Scientist: The target is a DUF4224 domain-containing protein from Comamonadaceae: MSEYLSNAELHQLTGYARSAEQTAWLKFRSIPHKQDGSRVIVSRVHVQSWLEGKPVLARAGMNVAAIR

The starting binder is a nanobody: EVQLVESGGGVVQPGGSLRLSCAASGFTDDSYVDYWYRQAAGIERELIAYITSSGYIYYVDSVKGRFTISRDNSENTMYLQMNSLRAEDTGLYYCARRAIGPSGAGAGGLGAFHWGQGTLVTVSS

Predicted structure:
Amino acid sequence: MSEYLSNAELHQLTGYARSAEQTAWLKFRSIPHKQDGSRVIVSRVHVQSWLEGKPVLARAGMNVAAIR
Amino acid sequence: EVQLVESGGGVVQPGGSLRLSCAASGFTDDSYVDYWYRQAAGIERELIAYITSSGYIYYVDSVKGRFTISRDNSENTMYLQMNSLRAEDTGLYYCARRAIGPSGAGAGGLGAFHWGQGTLVTVSS
Repeated sequence: MSEYLSNAELHQLTGYARSAEQTAWLKFRSIPHKQDGSRVIVSRVHVQSWLEGKPVLARAGMNVAAIR
Repeated sequence: EVQLVESGGGVVQPGGSLRLSCAASGFTDDSYVDYWYRQAAGIERELIAYITSSGYIYYVDSVKGRFTISRDNSENTMYLQMNSLRAEDTGLYYCARRAIGPSGAGAGGLGAFHWGQGTLVTVSS
């Protein structure tokens, strides 16, 4: 299971296919994310913690270069 | 007034199957997450799976591959198909819902949990 949500998973989570709307959805809910061109990068653990009512702590910035 | 009503619990032998239902009524939010939790006697309630209104699904490792969560929007009903049941699956199964903002309670986050009454699942020979 990858560390970050796929485009399909992000569409299922947010209900939006376009990155601008996905980013707005995440930002409004204070879910840590970054944008790399048209791809929105969000941690699976952060999303799961948020959905489970747990603290979402971004301890270090996401390393976009490490995402394939 | 919002309501979640579970059904489908019962007694089943190990290896058997059950299908739980969670019928929702009175909710007005378009965005939400529905959960299944279970509780064995003397143990705190544990998450099993969830499904969001837009289709994101998660299972905990102990049920992955054996349980399937689904939703019928026309009946406003969530289901949990439980296959290959084991004695350790015995417990009281609860559904729950939280609204997802901004359409729900609490801007920028998830609303409060709304819980059903629970349905008992007993797996015994």

Where do they meet?

Colleague: At a mostly helical site. With sequential numbering rather than an antibody scheme, binder Val33, Tyr35, Tyr50, Thr52, Tyr56 and Leu110 surround target Leu51. The binder's CDR2 loop reaches target Gln12 and Leu13, while CDR3 covers target Phe28, Arg29 and Trp50. All structures and effects on binding here are computed predictions, not measurements.

Scientist: Does predicted binding survive mutating binder Arg98 to His?

Colleague: No, it weakens sharply. Arg98 only grazes target Leu51, Glu52 and Gly53, yet the mutant has no reliable placement. A long, positive side chain may suit this acidic helix end.

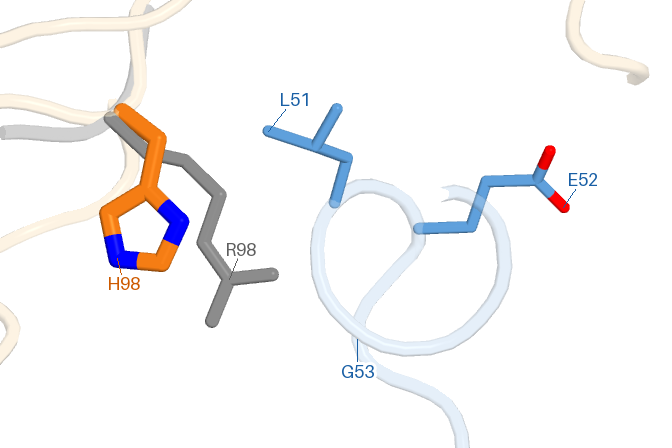
Arg98 (gray) to His (orange), overlaid on the baseline pose, with target Leu51, Glu52 and Gly53 in blue. Throughout, dashed lines are the polar contacts of just the one model drawn; a bond that most other predictions lack is treated as absent in the text.

Scientist: Suppose I claim that Tyr35 to Leu, Tyr50 to Lys and Tyr56 to Leu together beat the baseline. Do you agree?

Colleague: I disagree; predicted binding is far worse. All three tyrosines touch target Leu51, and Tyr35 hydrogen-bonds to its backbone. Removing their rings probably dismantles that enclosure, though no single mutation can be blamed.

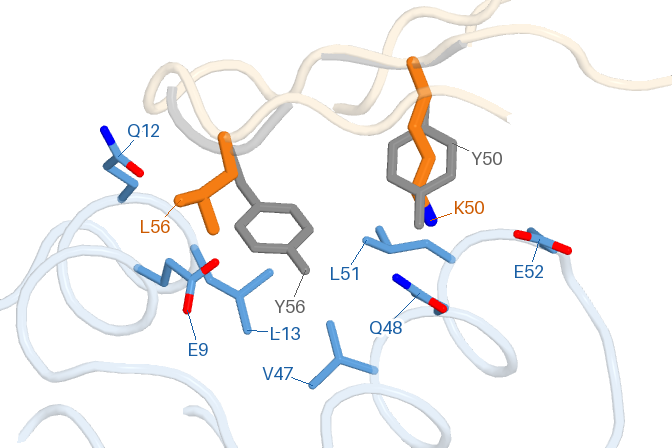
Tyr56 to Leu and Tyr50 to Lys, overlaid on the baseline pose near target Leu13 and Leu51.

Scientist: Do Tyr35 to Asn, Ile100 to Phe and Leu110 to Lys make a better or a worse binder?

Colleague: A far worse one, by prediction, with no dependable docking. The original residues collectively cover target Arg29, Trp50 and Leu51. Polar replacements may suit that largely greasy patch poorly, or phenylalanine may crowd it.

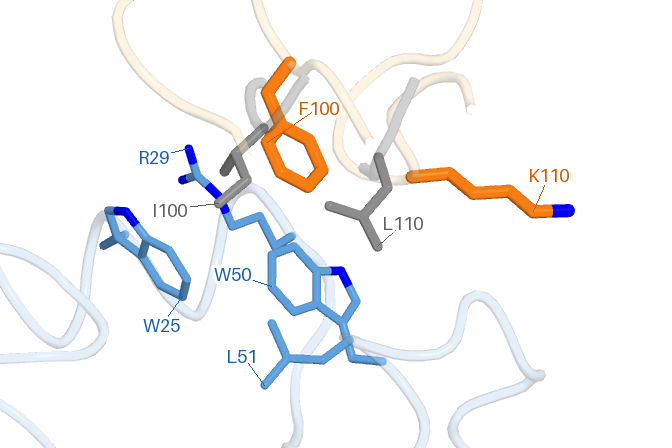
Ile100 to Phe and Leu110 to Lys, with target Trp25, Arg29, Trp50 and Leu51.

Scientist: How does Pro102 to Ile fare against the baseline?

Colleague: It is predicted to fare worse. Proline rests against target Phe28, whereas isoleucine finds no lasting partner. Binder Gly101 also loses its backbone hydrogen bond to target Arg29, suggesting that proline shapes this turn.

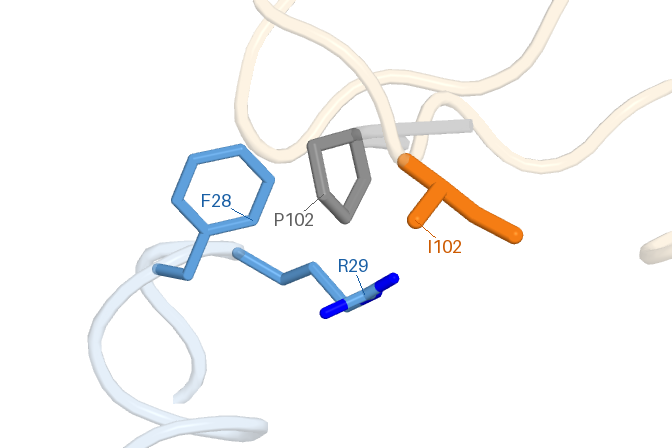
Pro102 to Ile, with target Phe28 and Arg29.

Scientist: Does binding survive Arg98 to Asp intact?

Colleague: No, computed binding drops steeply, and no convincing complex forms. Aspartate would bring negative charge near target Glu52. Since histidine also fails, losing arginine's reach and charge seems a fuller explanation than repulsion alone.

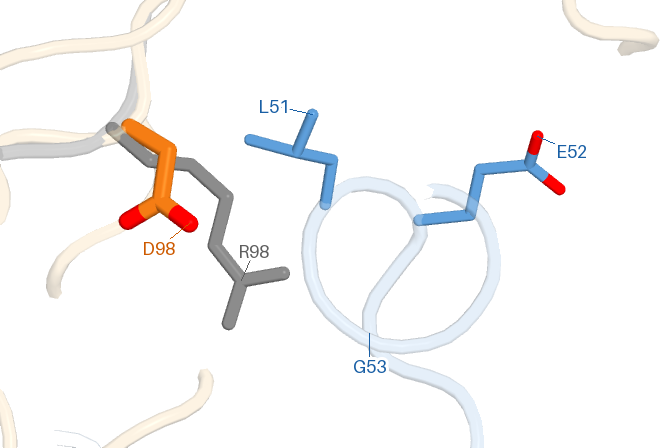
Arg98 to Asp, overlaid on the baseline pose beside target Leu51, Glu52 and Gly53.

Scientist: Claim: Pro102 to Leu improves on the baseline. Agree or disagree?

Colleague: Disagree; it is expected to bind far worse, and its placement is uncertain. Neither leucine nor isoleucine replaces proline beside target Phe28, so backbone shape probably matters more than hydrophobic bulk.

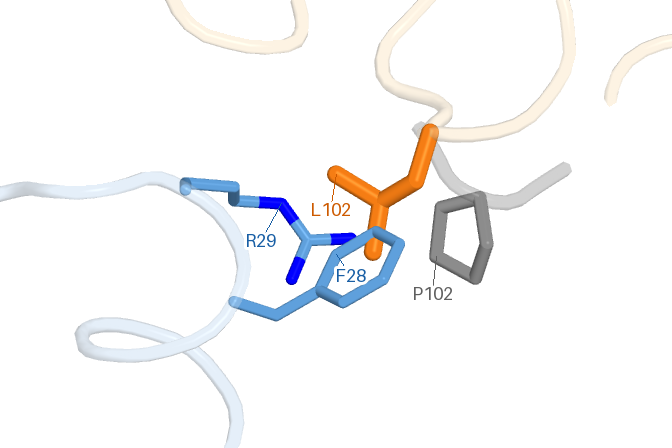
Pro102 to Leu, overlaid on the baseline pose beside target Phe28 and Arg29.

Scientist: Would Tyr35 to Trp give a better or a worse binder?

Colleague: A better one, as modelled, and it becomes the baseline. Tryptophan gives up tyrosine's hydrogen bond but lies across both target Leu51 and Glu52, which may favor the broader ring. Binder Arg98 now hydrogen-bonds to target Leu51's backbone, and binder Ile100's backbone to target Arg29, although binder Leu47 and Tyr56 lose some packing.

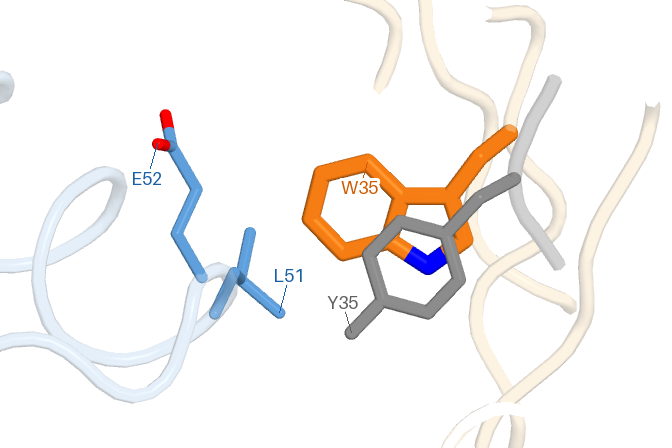
Tyr35 to Trp, with target Leu51 and Glu52.

Scientist: How does Leu110 to Arg compare with that baseline?

Colleague: It fares worse in the prediction. Leucine leans on target Trp50, while arginine holds no consistent contact, so the likely cost is lost hydrophobic packing.

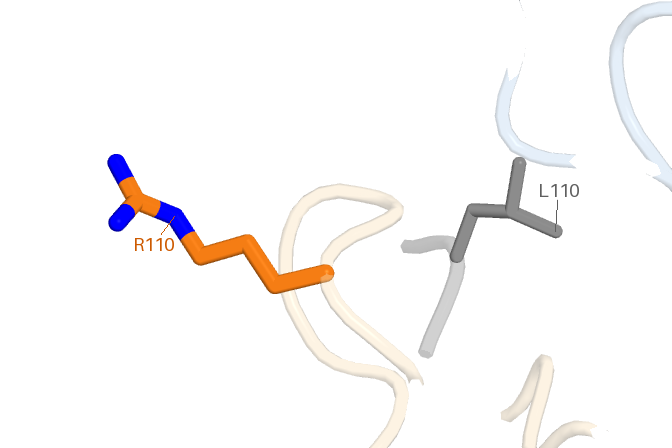
Leu110 to Arg, with the earlier binder overlaid on the new pose and no target residue close enough to draw.

Scientist: Does binding hold up under Ser54 to Asn?

Colleague: Yes, and it is predicted to improve, so Asn54 joins Trp35 in the baseline. Serine hydrogen-bonds to the backbone of target Gln12 and Leu13; asparagine instead nestles against target Gln12 and Gly15. Binder Pro102 also loses its packing with target Phe28, so the contacts don't readily explain the gain.

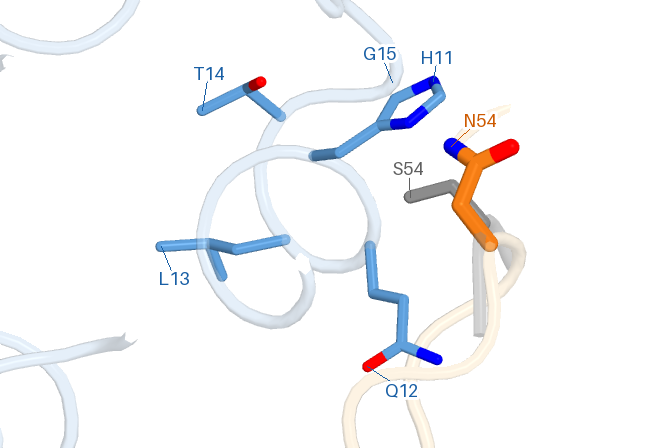
Ser54 to Asn, with target His11 through Gly15.

Scientist: Say I claim that Leu110 to Arg helps on this new baseline. Do you agree?

Colleague: I disagree; modelled binding is worse again. This time arginine keeps leucine's contact with target Trp50, hydrogen-bonds to its backbone and reaches target Gly53. Those additions leave the loss unexplained.

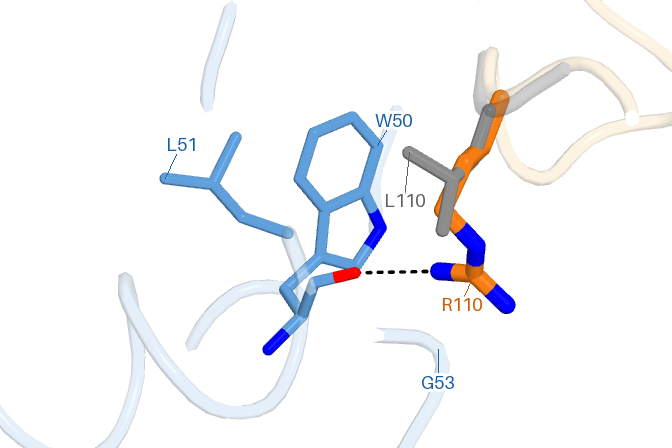
Leu110 to Arg, with target Trp50, Leu51 and Gly53.

Scientist: Is the binder better or worse with Ser31 to Asp, Ala107 to Pro and Leu110 to Arg together?

Colleague: Worse, by computation. Binder positions 31 and 107 have no persistent target contact before or after. Arg110 again engages target Trp50 and Gly53, and binder Tyr56 regains target Leu51, but neither rescues the mutant.

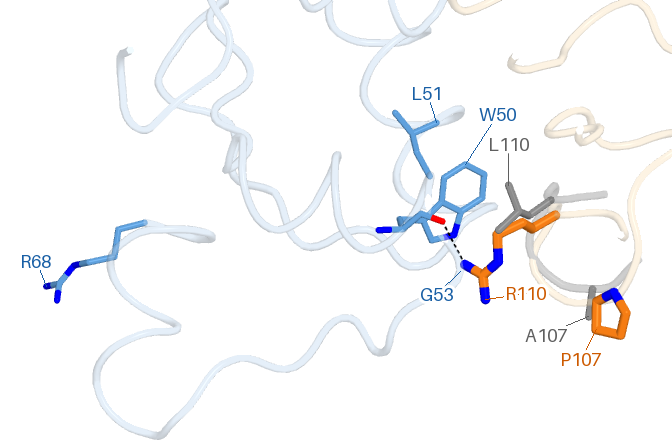
Leu110 to Arg and Ala107 to Pro, with target Trp50, Leu51, Gly53 and Arg68.

Scientist: How does a mutant with Gly55 to Thr, Tyr58 to Thr and Arg98 to Met fare?

Colleague: Far worse in the prediction, with no trustworthy binding mode. It removes Tyr58's ring from target Gln48 and Arg98's hydrogen bonds to the backbone of target Leu51 and Glu52. Methionine's side chain cannot donate those bonds, but the other mutations may also contribute.

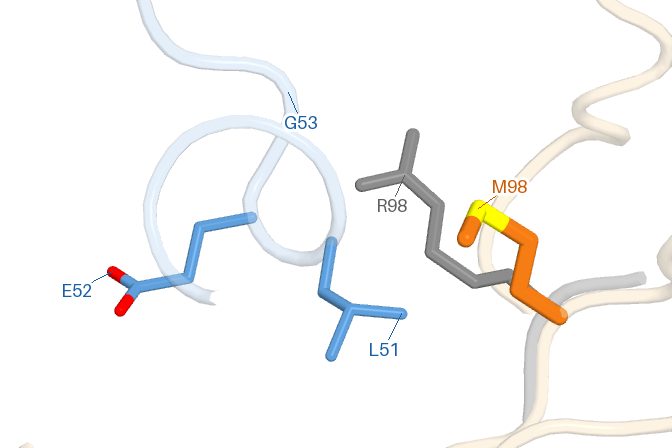
Arg98 to Met, overlaid on the baseline pose beside target Leu51, Glu52 and Gly53.

Scientist: Does binding survive Gly55 to Ile, Tyr56 to Trp and Gly109 to Ser?

Colleague: No, it is predicted to weaken greatly, leaving the docking unresolved. Tyr56 fits against target Leu5, Glu9, Gln12 and Leu13, while both glycines skim the target. Enlarging all three may crowd the interface or distort the loops.

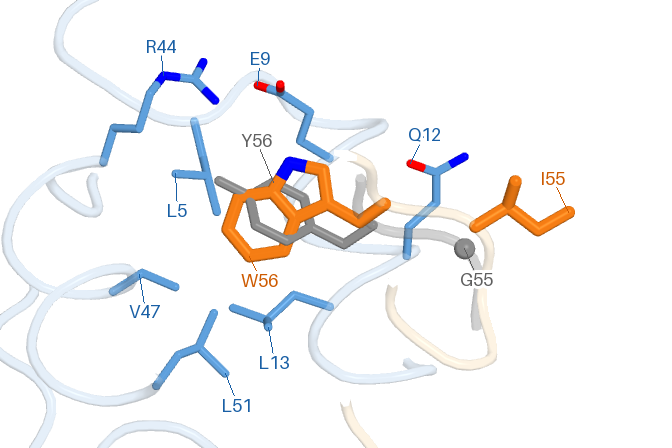
Tyr56 to Trp and Gly55 to Ile, with target residues including Leu5, Glu9, Gln12 and Leu13.

Scientist: Claim: combining Trp35 to Tyr, Ala105 to Gly and Leu110 to Arg beats the baseline. Agree or disagree?

Colleague: Agree, it is predicted to bind better, and all three carry forward. Tyr35 restores its hydrogen bond to target Leu51's backbone, Arg110 takes leucine's place against target Trp50, and position 105 still has no regular partner. Binder Leu47, Gly55 and Tyr56 gain contacts while binder Val33, Thr52 and Asn54 lose some. Arg110 alone hurts, so perhaps the new glycine or smaller ring accommodates it, but no mutant isolates the cause.

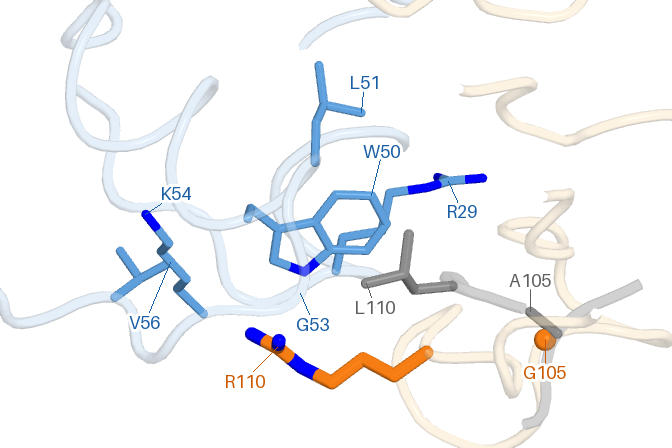
Leu110 to Arg and Ala105 to Gly, with target residues including Arg29, Trp50 and Leu51.

Scientist: Does Gly101 to Ala turn this into a better or a worse binder?

Colleague: A much worse one, as computed. Either residue only brushes target Phe28 and Arg29, but binder Gly55 and Arg98 lose hydrogen bonds, despite gains at binder Tyr50 and Asn54. The loop may need a conformation that glycine adopts most easily.

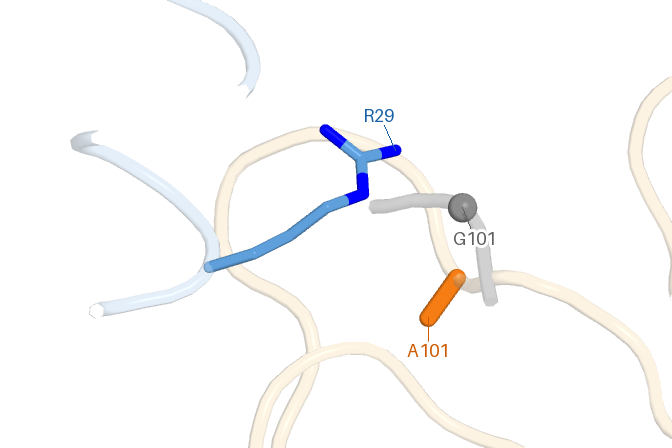
Gly101 to Ala, with target Arg29.

Scientist: How do Asn54 to Pro, Gly101 to Asp and Gly108 to Ser fare together?

Colleague: They are expected to fare far worse. Proline touches target Gln12 and Gly15, but the backbone hydrogen bonds from binder positions 54 and 55 to target Gln12 disappear. Asp101 scarcely meets target Arg29, and Ser108 loses glycine's faint contacts. Either loop could be responsible.

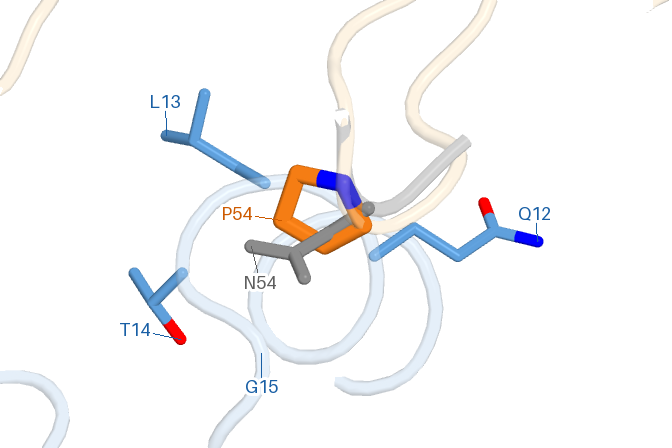
Asn54 to Pro, with target Gln12 through Gly15.

Scientist: Does binding come through Phe113 to Pro intact?

Colleague: No, modelled binding falls sharply. Phenylalanine lies against target Gly53, a contact proline loses, and binder Arg110 stops packing against target Trp50. Glycine leaves its backbone exposed, which plausibly suits a flat ring; proline may also bend CDR3.

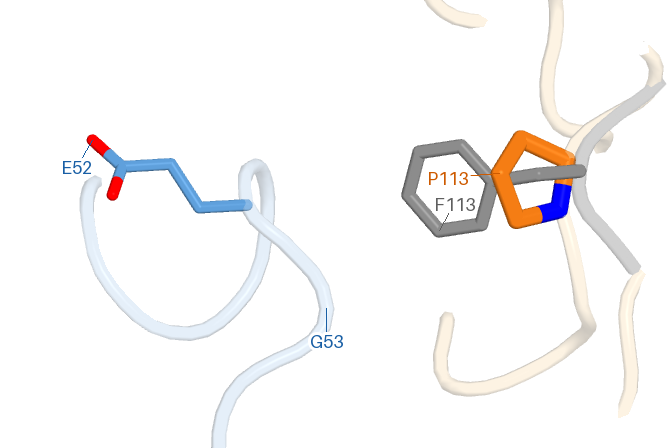
Phe113 to Pro, with target Glu52 and Gly53.

Scientist: Would you agree or disagree that Asp29 to Phe improves on the baseline?

Colleague: Disagree; predicted binding is worse. Neither residue at binder position 29 stays in contact with the target. Binder Gly55, Arg98 and Phe113 lose contacts while others gain them, so the effect appears indirect.

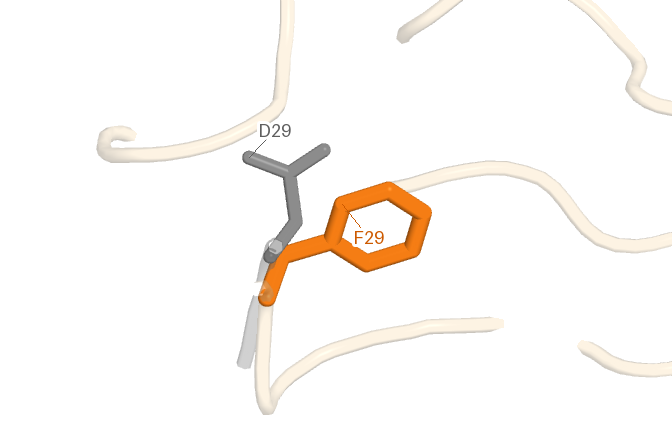
Asp29 to Phe, with no target residue close enough to draw.

Scientist: Does Ala112 to Pro make a better or a worse binder?

Colleague: A worse one, by prediction. Neither side chain consistently meets the target, but neighboring binder Phe113 loses target Gly53, and binder Arg98 loses its hydrogen bond to target Trp50's backbone. Proline may strain the base of CDR3.

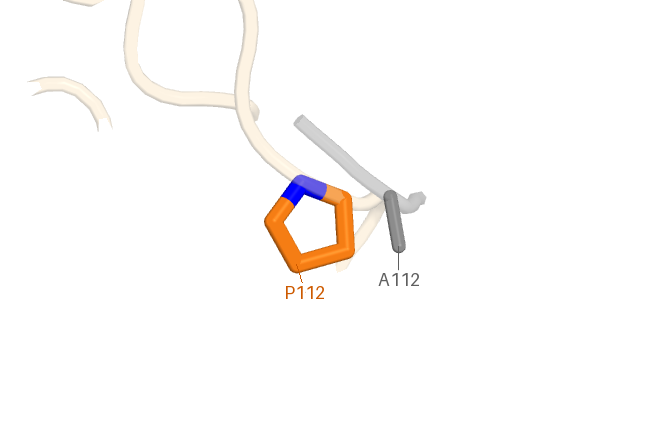
Ala112 to Pro, with no target residue near enough to show.

Scientist: Which design comes out best overall?

Colleague: The one carrying Ser54 to Asn, Ala105 to Gly and Leu110 to Arg, with position 35 back at tyrosine. It has a confidently modelled interface and is predicted to bind far better than the start: EVQLVESGGGVVQPGGSLRLSCAASGFTDDSYVDYWYRQAAGIERELIAYITSNGYIYYVDSVKGRFTISRDNSENTMYLQMNSLRAEDTGLYYCARRAIGPSGGGAGGRGAFHWGQGTLVTVSS

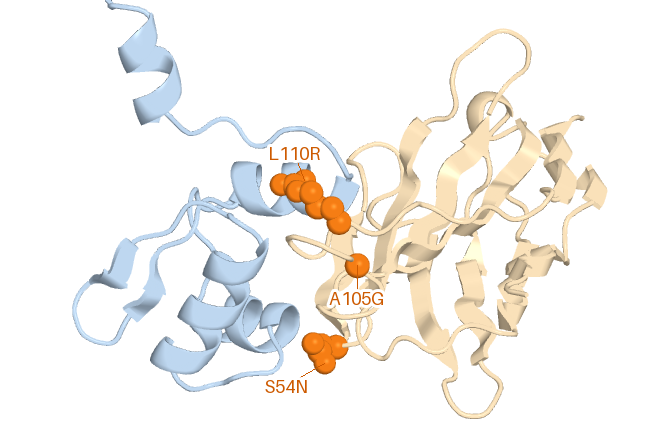
The whole final complex, with the target pale blue, the binder pale orange and side chains that differ from the start as orange spheres.

Scientist: So what does this target want from a binder?

Colleague: The predictions favor aromatic rings around target Leu51, supplied by binder Tyr50, Tyr56 and tyrosine or tryptophan at 35. Alongside, binder Tyr58 meets target Gln48 and binder Leu47 meets target Glu52. They also favor Asn54 and Gly55 in CDR2, whose backbones hydrogen-bond to target Gln12.

In CDR3, they favor Arg98 for reaching the backbone at the target's helix end, Ile100 against target Trp50, Pro102 against target Phe28 and Phe113 over target Gly53. Binder position 110 should cover target Trp50, with arginine coming out ahead of leucine only alongside Tyr35 and Gly105.

They argue against stripping the aromatic cluster, replacing binder Arg98, Gly101 or Pro102, or putting proline at 112 or 113. Even residues that hardly touch the target can matter, and an added hydrogen bond does not guarantee better predicted binding.